A patch that mixes oily side chains with exposed charges poses a chemical problem: a binder must cover the oily parts while giving a partner to each polar group it takes away from water. The DUF6396 domain-containing protein from Comamonas sp. NoAH presents such a patch, built from helices and adjoining loops, and the binder here is a nanobody. Every structure and effect below is a computed prediction, unconfirmed by experiment.

Target sequence: ADLGSPDGQAHVGDILIFDFKKRELGKSMLECAVAQNSALAAKNLADYHLIVSKDLALMLQALQKSTELGNSMAAFSLYRIFKSGDTGISEHAPITIDLERSRRYKKISDVLDQKPGAQLPEINSIVPLPPAPLPEWDGSFSFQRQPSAQ

Starting nanobody: QVQLQESGGGLVQAGGSLRLSCAASERISSFYSVGWFRQAPGREREFLAQILIKYNYTYYAESVKDRTTISRDNAKNTVYLEMNNLNADDTGIYFCAATKYFGLVSSEEYDYWGQGTQVTVSS

Here is the predicted structure of the unmutated complex.
Amino acid sequence: ADLGSPDGQAHVGDILIFDFKKRELGKSMLECAVAQNSALAAKNLADYHLIVSKDLALMLQALQKSTELGNSMAAFSLYRIFKSGDTGISEHAPITIDLERSRRYKKISDVLDQKPGAQLPEINSIVPLPPAPLPEWDGSFSFQRQPSAQ
Amino acid sequence: QVQLQESGGGLVQAGGSLRLSCAASERISSFYSVGWFRQAPGREREFLAQILIKYNYTYYAESVKDRTTISRDNAKNTVYLEMNNLNADDTGIYFCAATKYFGLVSSEEYDYWGQGTQVTVSS
């Protein structure tokens, strides 16, 4: 495997954090891989924030970034989190249930499943994380809209 | 298709212990989480324990954490639940469940379920 690739760096970062307890080095490697557009590294960073730092705001931000980069599983996780308010592992206060955010993340998850390789750079105009209010949304994605006949 | 199969249930004396096994039809490393739940007659399904497979990270319901252990054996493709000091309130059907997604303690978060194994605690 190409361990210099962003997804390879995501794998090495996880090993450093969880197997070798080199938490700062592993976290830095994940952050570098996210900067190179690794959706996997962003997801692994969310796991780091859930398990190690126990910072739920940063965990949500990492899941949002992973979703932006096209990870349908990260979107599905956000759907579940806002549907239930329960992240499972944290003993911190539950995340406030928000069924409309949950519904939007489910639609995003479904679309990303159907279109491998798609990314969602406009995610914060559709479903920004709290405390930002939800904007109005027509249910469409930029990559699904047909160009105007010109 | 993912299939999960529980085993190790049956009749157990009060004060005794149980060890349940959950065998998976695919590698357990493909799951994010495997969990154990139980359902007593007339009661809602209750979360007991979960393990984040990749991280070997465990989490337990507060009501059982002092006497419960969840563990995995990747080579045998199996997750285990051990529980000690059983009493009549532990009687019920025990289910293993798995998910490939983040978000963990609610039964709605688990996509694949075993058929369940009955545990009956007698005095």
């Amino acid at each position: 495997a190409d361990l210099g690739s962003p997804d390879g760096q995501a794998h090495v970062g996880d090993i450093l954090i969880f197997d070798f307890k080199k938490r700062e080095l592993g976290k830095s490697m994940l952050e570098c891989a996210v900067a190179q557009n690794s959706a996997l590294a962003a997801k692994n960073l969310a796991d780091y924030h859930l398990i190690v730092s126990k910072d739920l705001a940063l965990m949500l931000q990492a899941l949002q970034k992973s979703t932006e980069l096209g990870n349908s599983m990260a979107a599905f996780s956000l759907y579940r989190i806002f549907k239930s308010g329960d992240t499972g592992i944290s003993e911190h206060a539950p995340i406030t249930i928000d069924l409309e955010r949950s519904r939007r993340y489910k639609k995003i998850s479904d679309v990303l499943d159907q279109k491998p390789g798609a990314q969602l750079p406009e995610i914060n105009s559709i479903v920004p994380l709290p405390p930002a209010p939800l904007p109005e949304w027509d249910g469409s994605f930029s990559f699904q809209r047909q160009p105007s006949a010109q | 298709q993912v299939q999960l199969q529980e085993s190790g249930g049956g009749l157990v004396q009060a004060g005794g212990s149980l060890r349940l096994s959950c065998a998976a039809s695919e590698r357990i490393s493909s799951f994010y989480s495997v969990g154990w739940f139980r359902q007593a007659p007339g009661r809602e399904r209750e979360f007991l324990a979960q393990i984040l497979i990749k991280y070997n990270y465990t989490y337990y319901a507060e009501s059982v954490k002092d006497r419960t252990t969840i563990s995995r054996d990747n080579a045998k493709n199996t997750v285990y639940l051990e529980m000690n000091n059983l009493n009549a309130d532990d009687t019920g059907i025990y289910f293993c469940a798995a998910t490939k997604y983040f978000g963990l303690v609610s039964s709605e978060e688990y996509d694949y379920w075993g058929q369940g194994t009955q545990v009956t605690v007698s005095s």

Numbering runs sequentially along each chain and follows no antibody scheme. At the start, the nanobody's CDR2 lies against target D14, F18, D47 and I51, while CDR3 reaches from a hydrophobic patch around target L50 and I81 to R80 and the D86 loop. Mutations are always in the nanobody, and each candidate is made from and compared with the parent, the best design so far.

What does L104F do in CDR3, where the leucine only grazes target T87 and G88? It is predicted to be beneficial, and it enters the parent. The ring rests on G88, and nanobody Y57 and F102 gain hydrogen bonds to target K54 and R80, respectively. Glycine leaves the backbone exposed, which probably suits a flat ring.

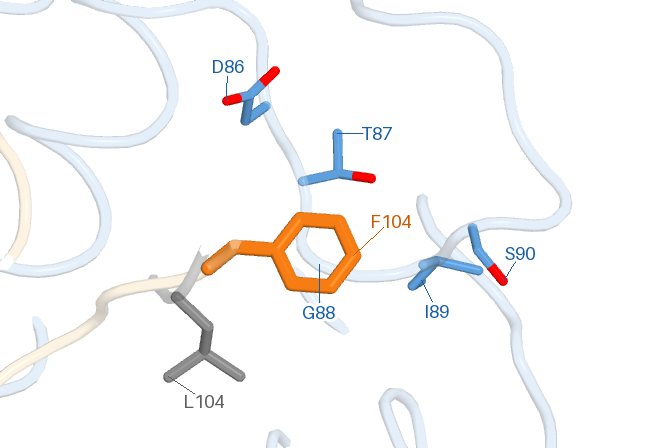
L104F beside target residues D86 to S90, with the old side chain gray, the new one orange and the target's residues blue. Here and below, any dashes link polar atoms that lie close in one sampled model; only those that persist from model to model count as bonds in the text.

How about S106R, replacing a CDR3 serine that lightly brushes target D86? The predicted effect is deleterious. Arginine does form a salt bridge with D86, but nanobody F102 leaves target I81 and T87 for A46, D47 and L50. An exposed ion pair may be too little to pay for rearranging the loop.

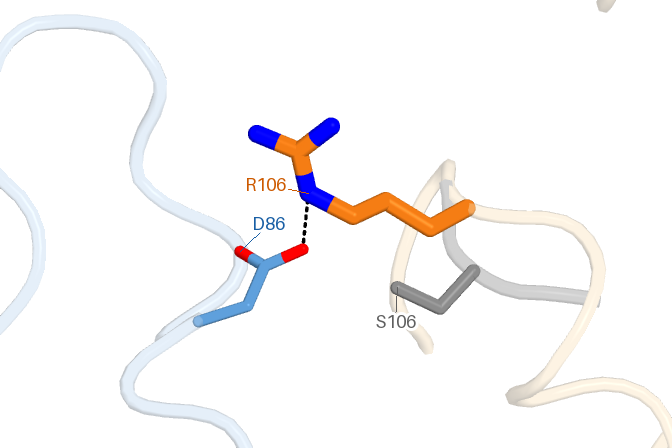
S106R and target D86.

In CDR2, Y57 leans on target I51 and hydrogen-bonds to target K54, so what follows from Y57W? This mutation is predicted to be strongly deleterious. Tryptophan keeps the I51 contact but loses the bond to K54, suggesting that a larger ring cannot stand in for a well-placed hydroxyl.

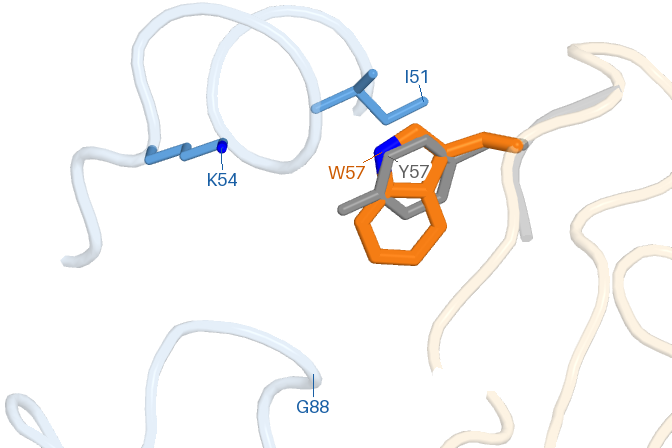
Y57W with target I51, K54 and G88.

What happens with E108P, at a CDR3 glutamate that hardly reaches target R80? The prediction is strongly deleterious. Proline makes no lasting contact, the nanobody shifts, and its T99 and Y57 lose their hydrogen bonds to the target. Proline restricts the backbone and lacks an amide hydrogen, so it may distort the loop even from a peripheral position.

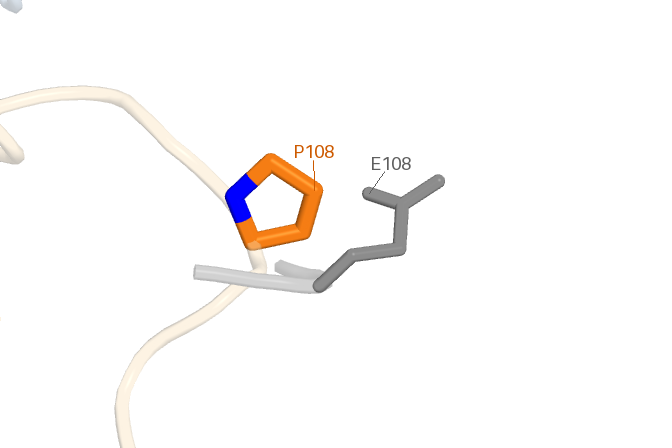
E108P, with no target residue close enough to be drawn.

Y55 in CDR2 lies against target F18, D47 and I51 and hydrogen-bonds to D47; how does Y55F fare? Removing the hydroxyl is predicted to be strongly deleterious. The ring keeps the same neighbors, but the hydrogen bond goes, the nanobody moves, and its Y32 also lets go of D47. A carboxylate covered by a ring probably needs the donor that tyrosine supplies.

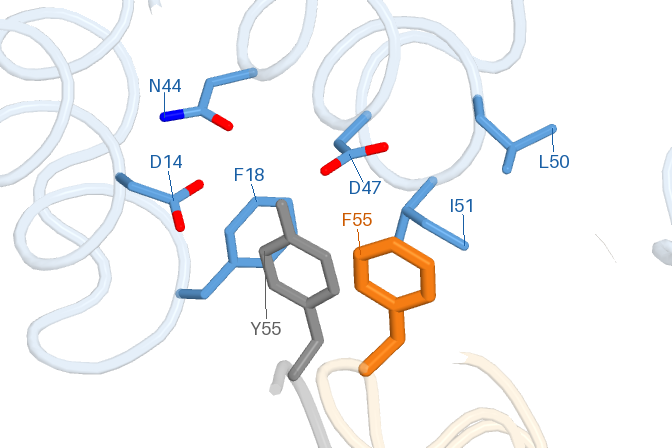
Y55F among target D14, F18, N44, D47, L50 and I51.

What of L52I, which swaps isomers at a CDR2 position touching target I51? It is predicted to be beneficial and is carried forward with L104F. Isoleucine touches the same residue, and nanobody Y32 loses its packing against D47, so the contacts do not explain the gain. Branching close to the backbone may help steady the local strand.

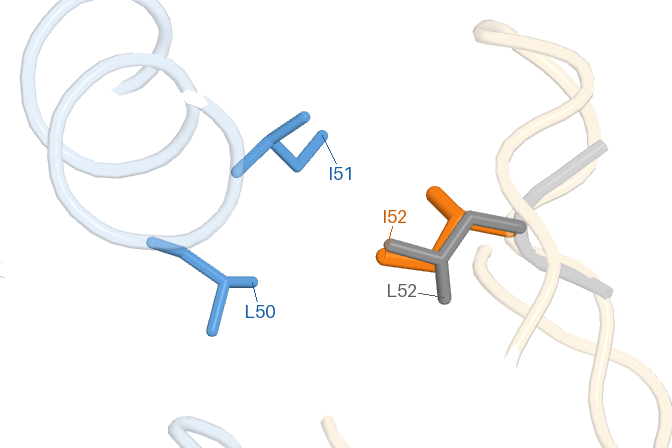
L52I next to target L50 and I51.

Y59 in CDR2 rests on target S90, and V105 in CDR3 just skims target D86: what does Y59N+V105R bring? Together they are predicted to be deleterious. Asparagine hydrogen-bonds to the G88 backbone and arginine forms a salt bridge with D86, but nanobody Y57, T99 and E109 lose hydrogen bonds to target K54, R80 and S84, respectively. The new polar contacts seem a poor trade, though neither mutation can be blamed alone.

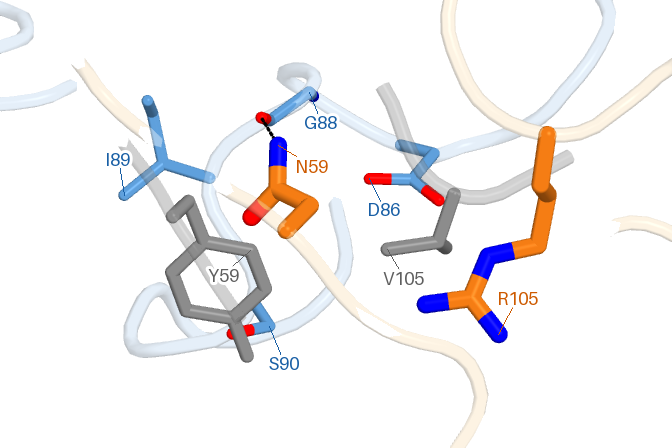
Y59N+V105R with target D86, G88, I89 and S90.

How does Y57I compare with the tyrosine that bridges target I51 and K54? The predicted result is strongly deleterious. Isoleucine touches F18 as well as I51, but it cannot hydrogen-bond to K54, and the nanobody shifts, loosening its hold on R80. As with tryptophan, hydrophobic contact alone appears insufficient.

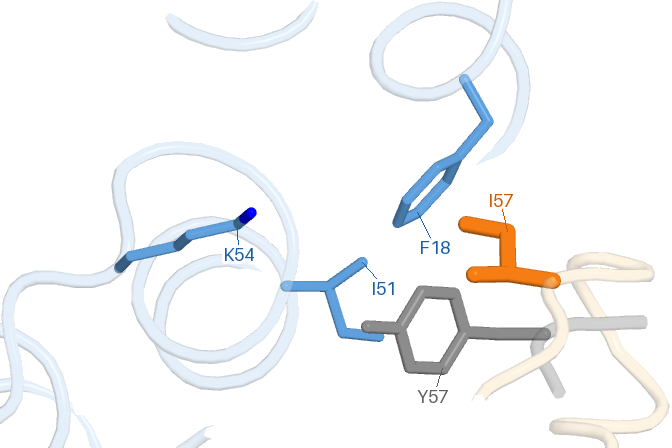
Y57I with target F18, I51 and K54.

With I52 in place, F104 lies on target D86, G88 and S90, so what comes of F104L? Restoring leucine is predicted to be strongly deleterious. It settles against R80, D86 and T87, and the hydrogen bonds from nanobody Y57 and F102 that arrived with phenylalanine disappear. This reversal supports the idea that the ring helps seat the wider interface.

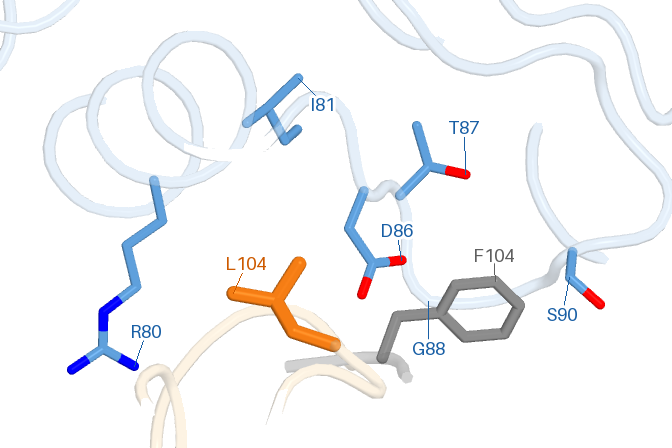
F104L with target R80, I81, D86, T87, G88 and S90.

Y101 in CDR3 covers target M73 and F76; what does Y101T change? The mutation is predicted to be neutral, and the parent stays. Threonine still touches both residues and adds a backbone hydrogen bond to target K43, while nanobody T99 and F102 lose their bonds to R80. Gains and losses may cancel, and a ring does not seem essential here.

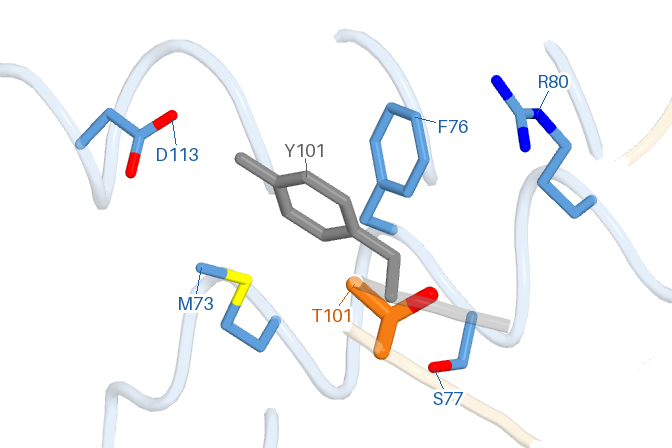
Y101T with target M73, F76, S77, R80 and D113.

What should we expect from Y32K+E109D? Y32 in CDR1 sits loosely by target K43, D47 and L50, while E109 in CDR3 touches target R80, bonds to it through the backbone, hydrogen-bonds to S84 and lies near the like-charged D86. The pair is predicted to be strongly deleterious. Lysine brings a positive charge close to K43, and the shorter aspartate keeps R80 but no longer reaches S84. Either the repulsion or the lost reach could be responsible.

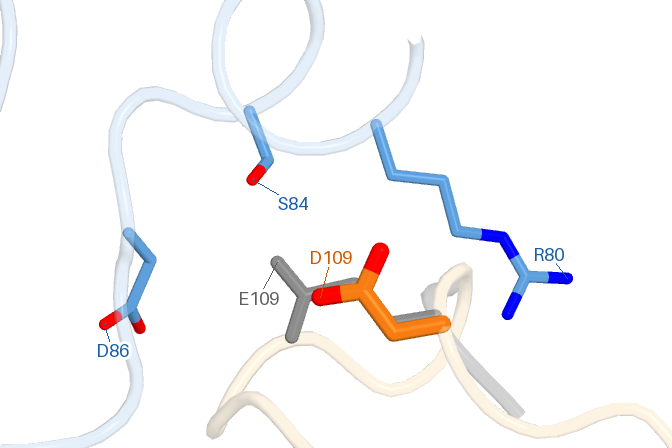
E109D with target R80, S84 and D86.

In the current parent S106 hydrogen-bonds to target D86, so where does S106H leave us? The predicted effect is neutral, and serine is retained. Histidine bonds to D86 through both side chain and backbone and also touches S84. It probably does the serine's job, with little to gain from the extra surface.

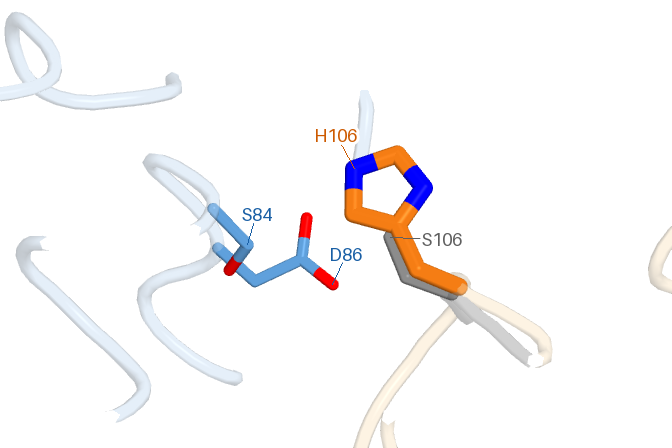
S106H with target S84 and D86.

And S106N, at that same serine bonded to target D86? This one is predicted to be strongly deleterious. Asparagine makes only glancing contact with S84 and D86, and nanobody F102 slips away from target R80 and I81. Being polar is apparently not enough; the geometry of the bond and the effect on the neighboring loop both seem to matter.

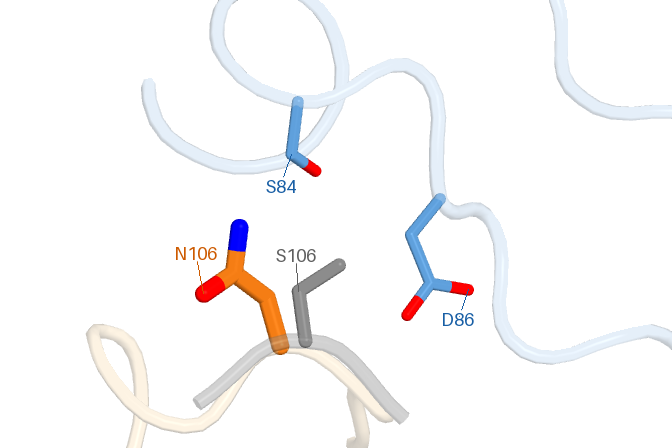
S106N with target S84 and D86.

What does F102M+D111S do to CDR3? F102 nestles among target S77, R80, I81, T87 and G88, with a backbone hydrogen bond to R80, and D111 forms a salt bridge with that arginine. The combination is predicted to be strongly deleterious. Methionine lies against L50, M59 and L63 instead, serine finds no stable partner, and the nanobody shifts. Nanobody E109 picks up a salt bridge with R80, apparently without making up the loss. Ring and charge go together, so their shares are unknown.

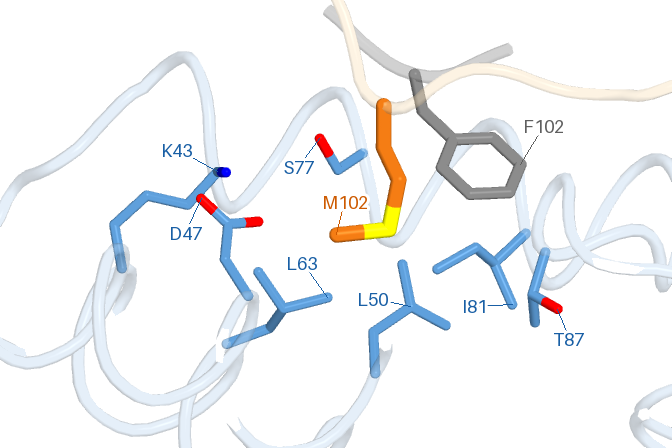
F102M with target K43, D47, L50, L63, S77, I81 and T87.

Y55 now hydrogen-bonds to target D14 and D47 while resting on F18 and I51; what is the effect of Y55N? It is predicted to be strongly deleterious. The nanobody can no longer be placed reliably, so no new contacts can be described. Taken with Y55F, this suggests that the site needs ring and hydroxyl together.

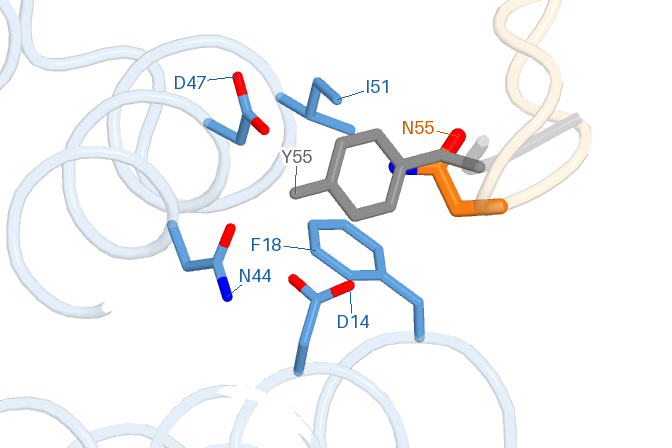
Y55N with target D14, F18, N44, D47 and I51.

How does Y57Q perform in place of the tyrosine that touches target I51 and bonds to K54? The prediction is again strongly deleterious. Glutamine keeps I51 but, although polar, makes no bond to K54, and the nanobody changes position. Every replacement tried here loses that bond, which points to tyrosine's rigid reach and terminal hydroxyl.

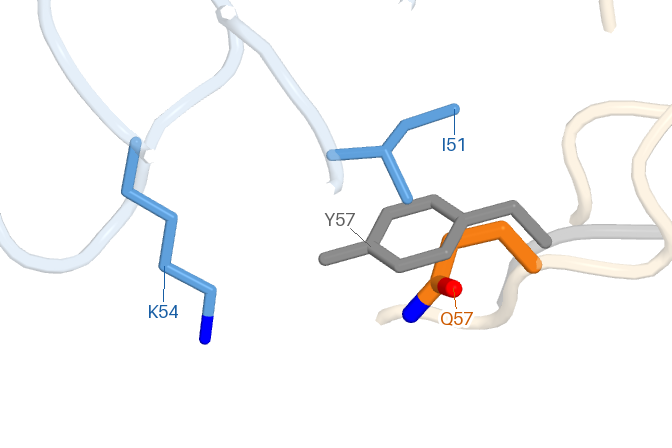
Y57Q with target I51 and K54.

What about S106R+E109N? The serine hydrogen-bonds to target D86, and the glutamate holds target R80 and S84 while sitting near D86's negative charge. The pair is predicted to be beneficial and becomes the parent. Asparagine keeps R80 and S84 and hydrogen-bonds to D86, while arginine lies against D86 and bonds to it through its own backbone, with no salt bridge. Turning a repulsion into a hydrogen bond is a plausible reason, especially as S106R alone was predicted to be deleterious in an earlier parent. E109N is never tried alone, however, so the credit belongs to the pair.

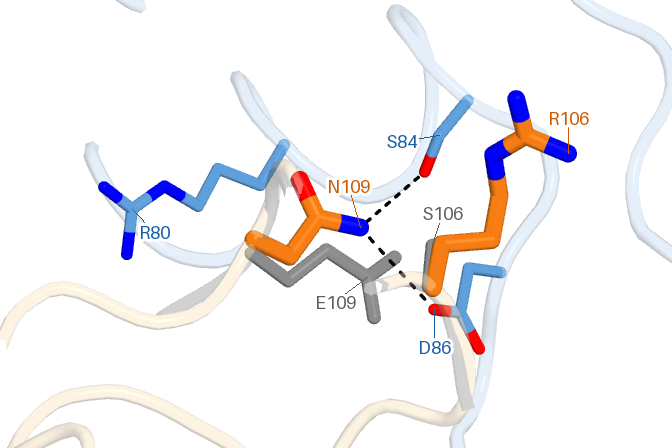
S106R+E109N with target R80, S84 and D86.

The best design overall is therefore L52I+L104F+S106R+E109N, predicted to be a large improvement on the start, with a confidently modelled interface.

Final nanobody: QVQLQESGGGLVQAGGSLRLSCAASERISSFYSVGWFRQAPGREREFLAQIIIKYNYTYYAESVKDRTTISRDNAKNTVYLEMNNLNADDTGIYFCAATKYFGFVRSENYDYWGQGTQVTVSS

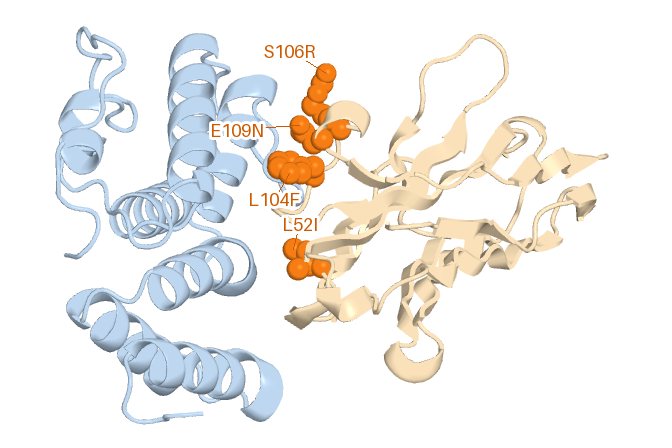
The final complex, with the target pale blue, the nanobody pale orange and the side chains that differ from the start as orange spheres.

What, then, does this target want? In CDR2, the predictions favor tyrosine at 55, covering target F18 and I51 while bonding to D14 and D47, and tyrosine at 57, spanning target I51 and K54. They also prefer isoleucine to leucine at 52, beside I51.

In CDR3, they favor phenylalanine at 104 against the target's D86 loop. Phenylalanine at 102 in the hydrophobic patch and aspartate at 111 opposite target R80 look worth keeping, though they are only ever replaced together. Near target D86, the predictions favor hydrogen bonding, best supplied by a neutral amide at 109 combined with arginine at 106. Position 101 tolerates a smaller side chain.

They disfavor replacing tyrosine 55 or 57, proline at 108, asparagine at 106, and possibly a positive charge beside target K43. A new salt bridge to D86 is no guarantee of progress either: both candidates that form one give up contacts elsewhere and are predicted to fall behind their parents.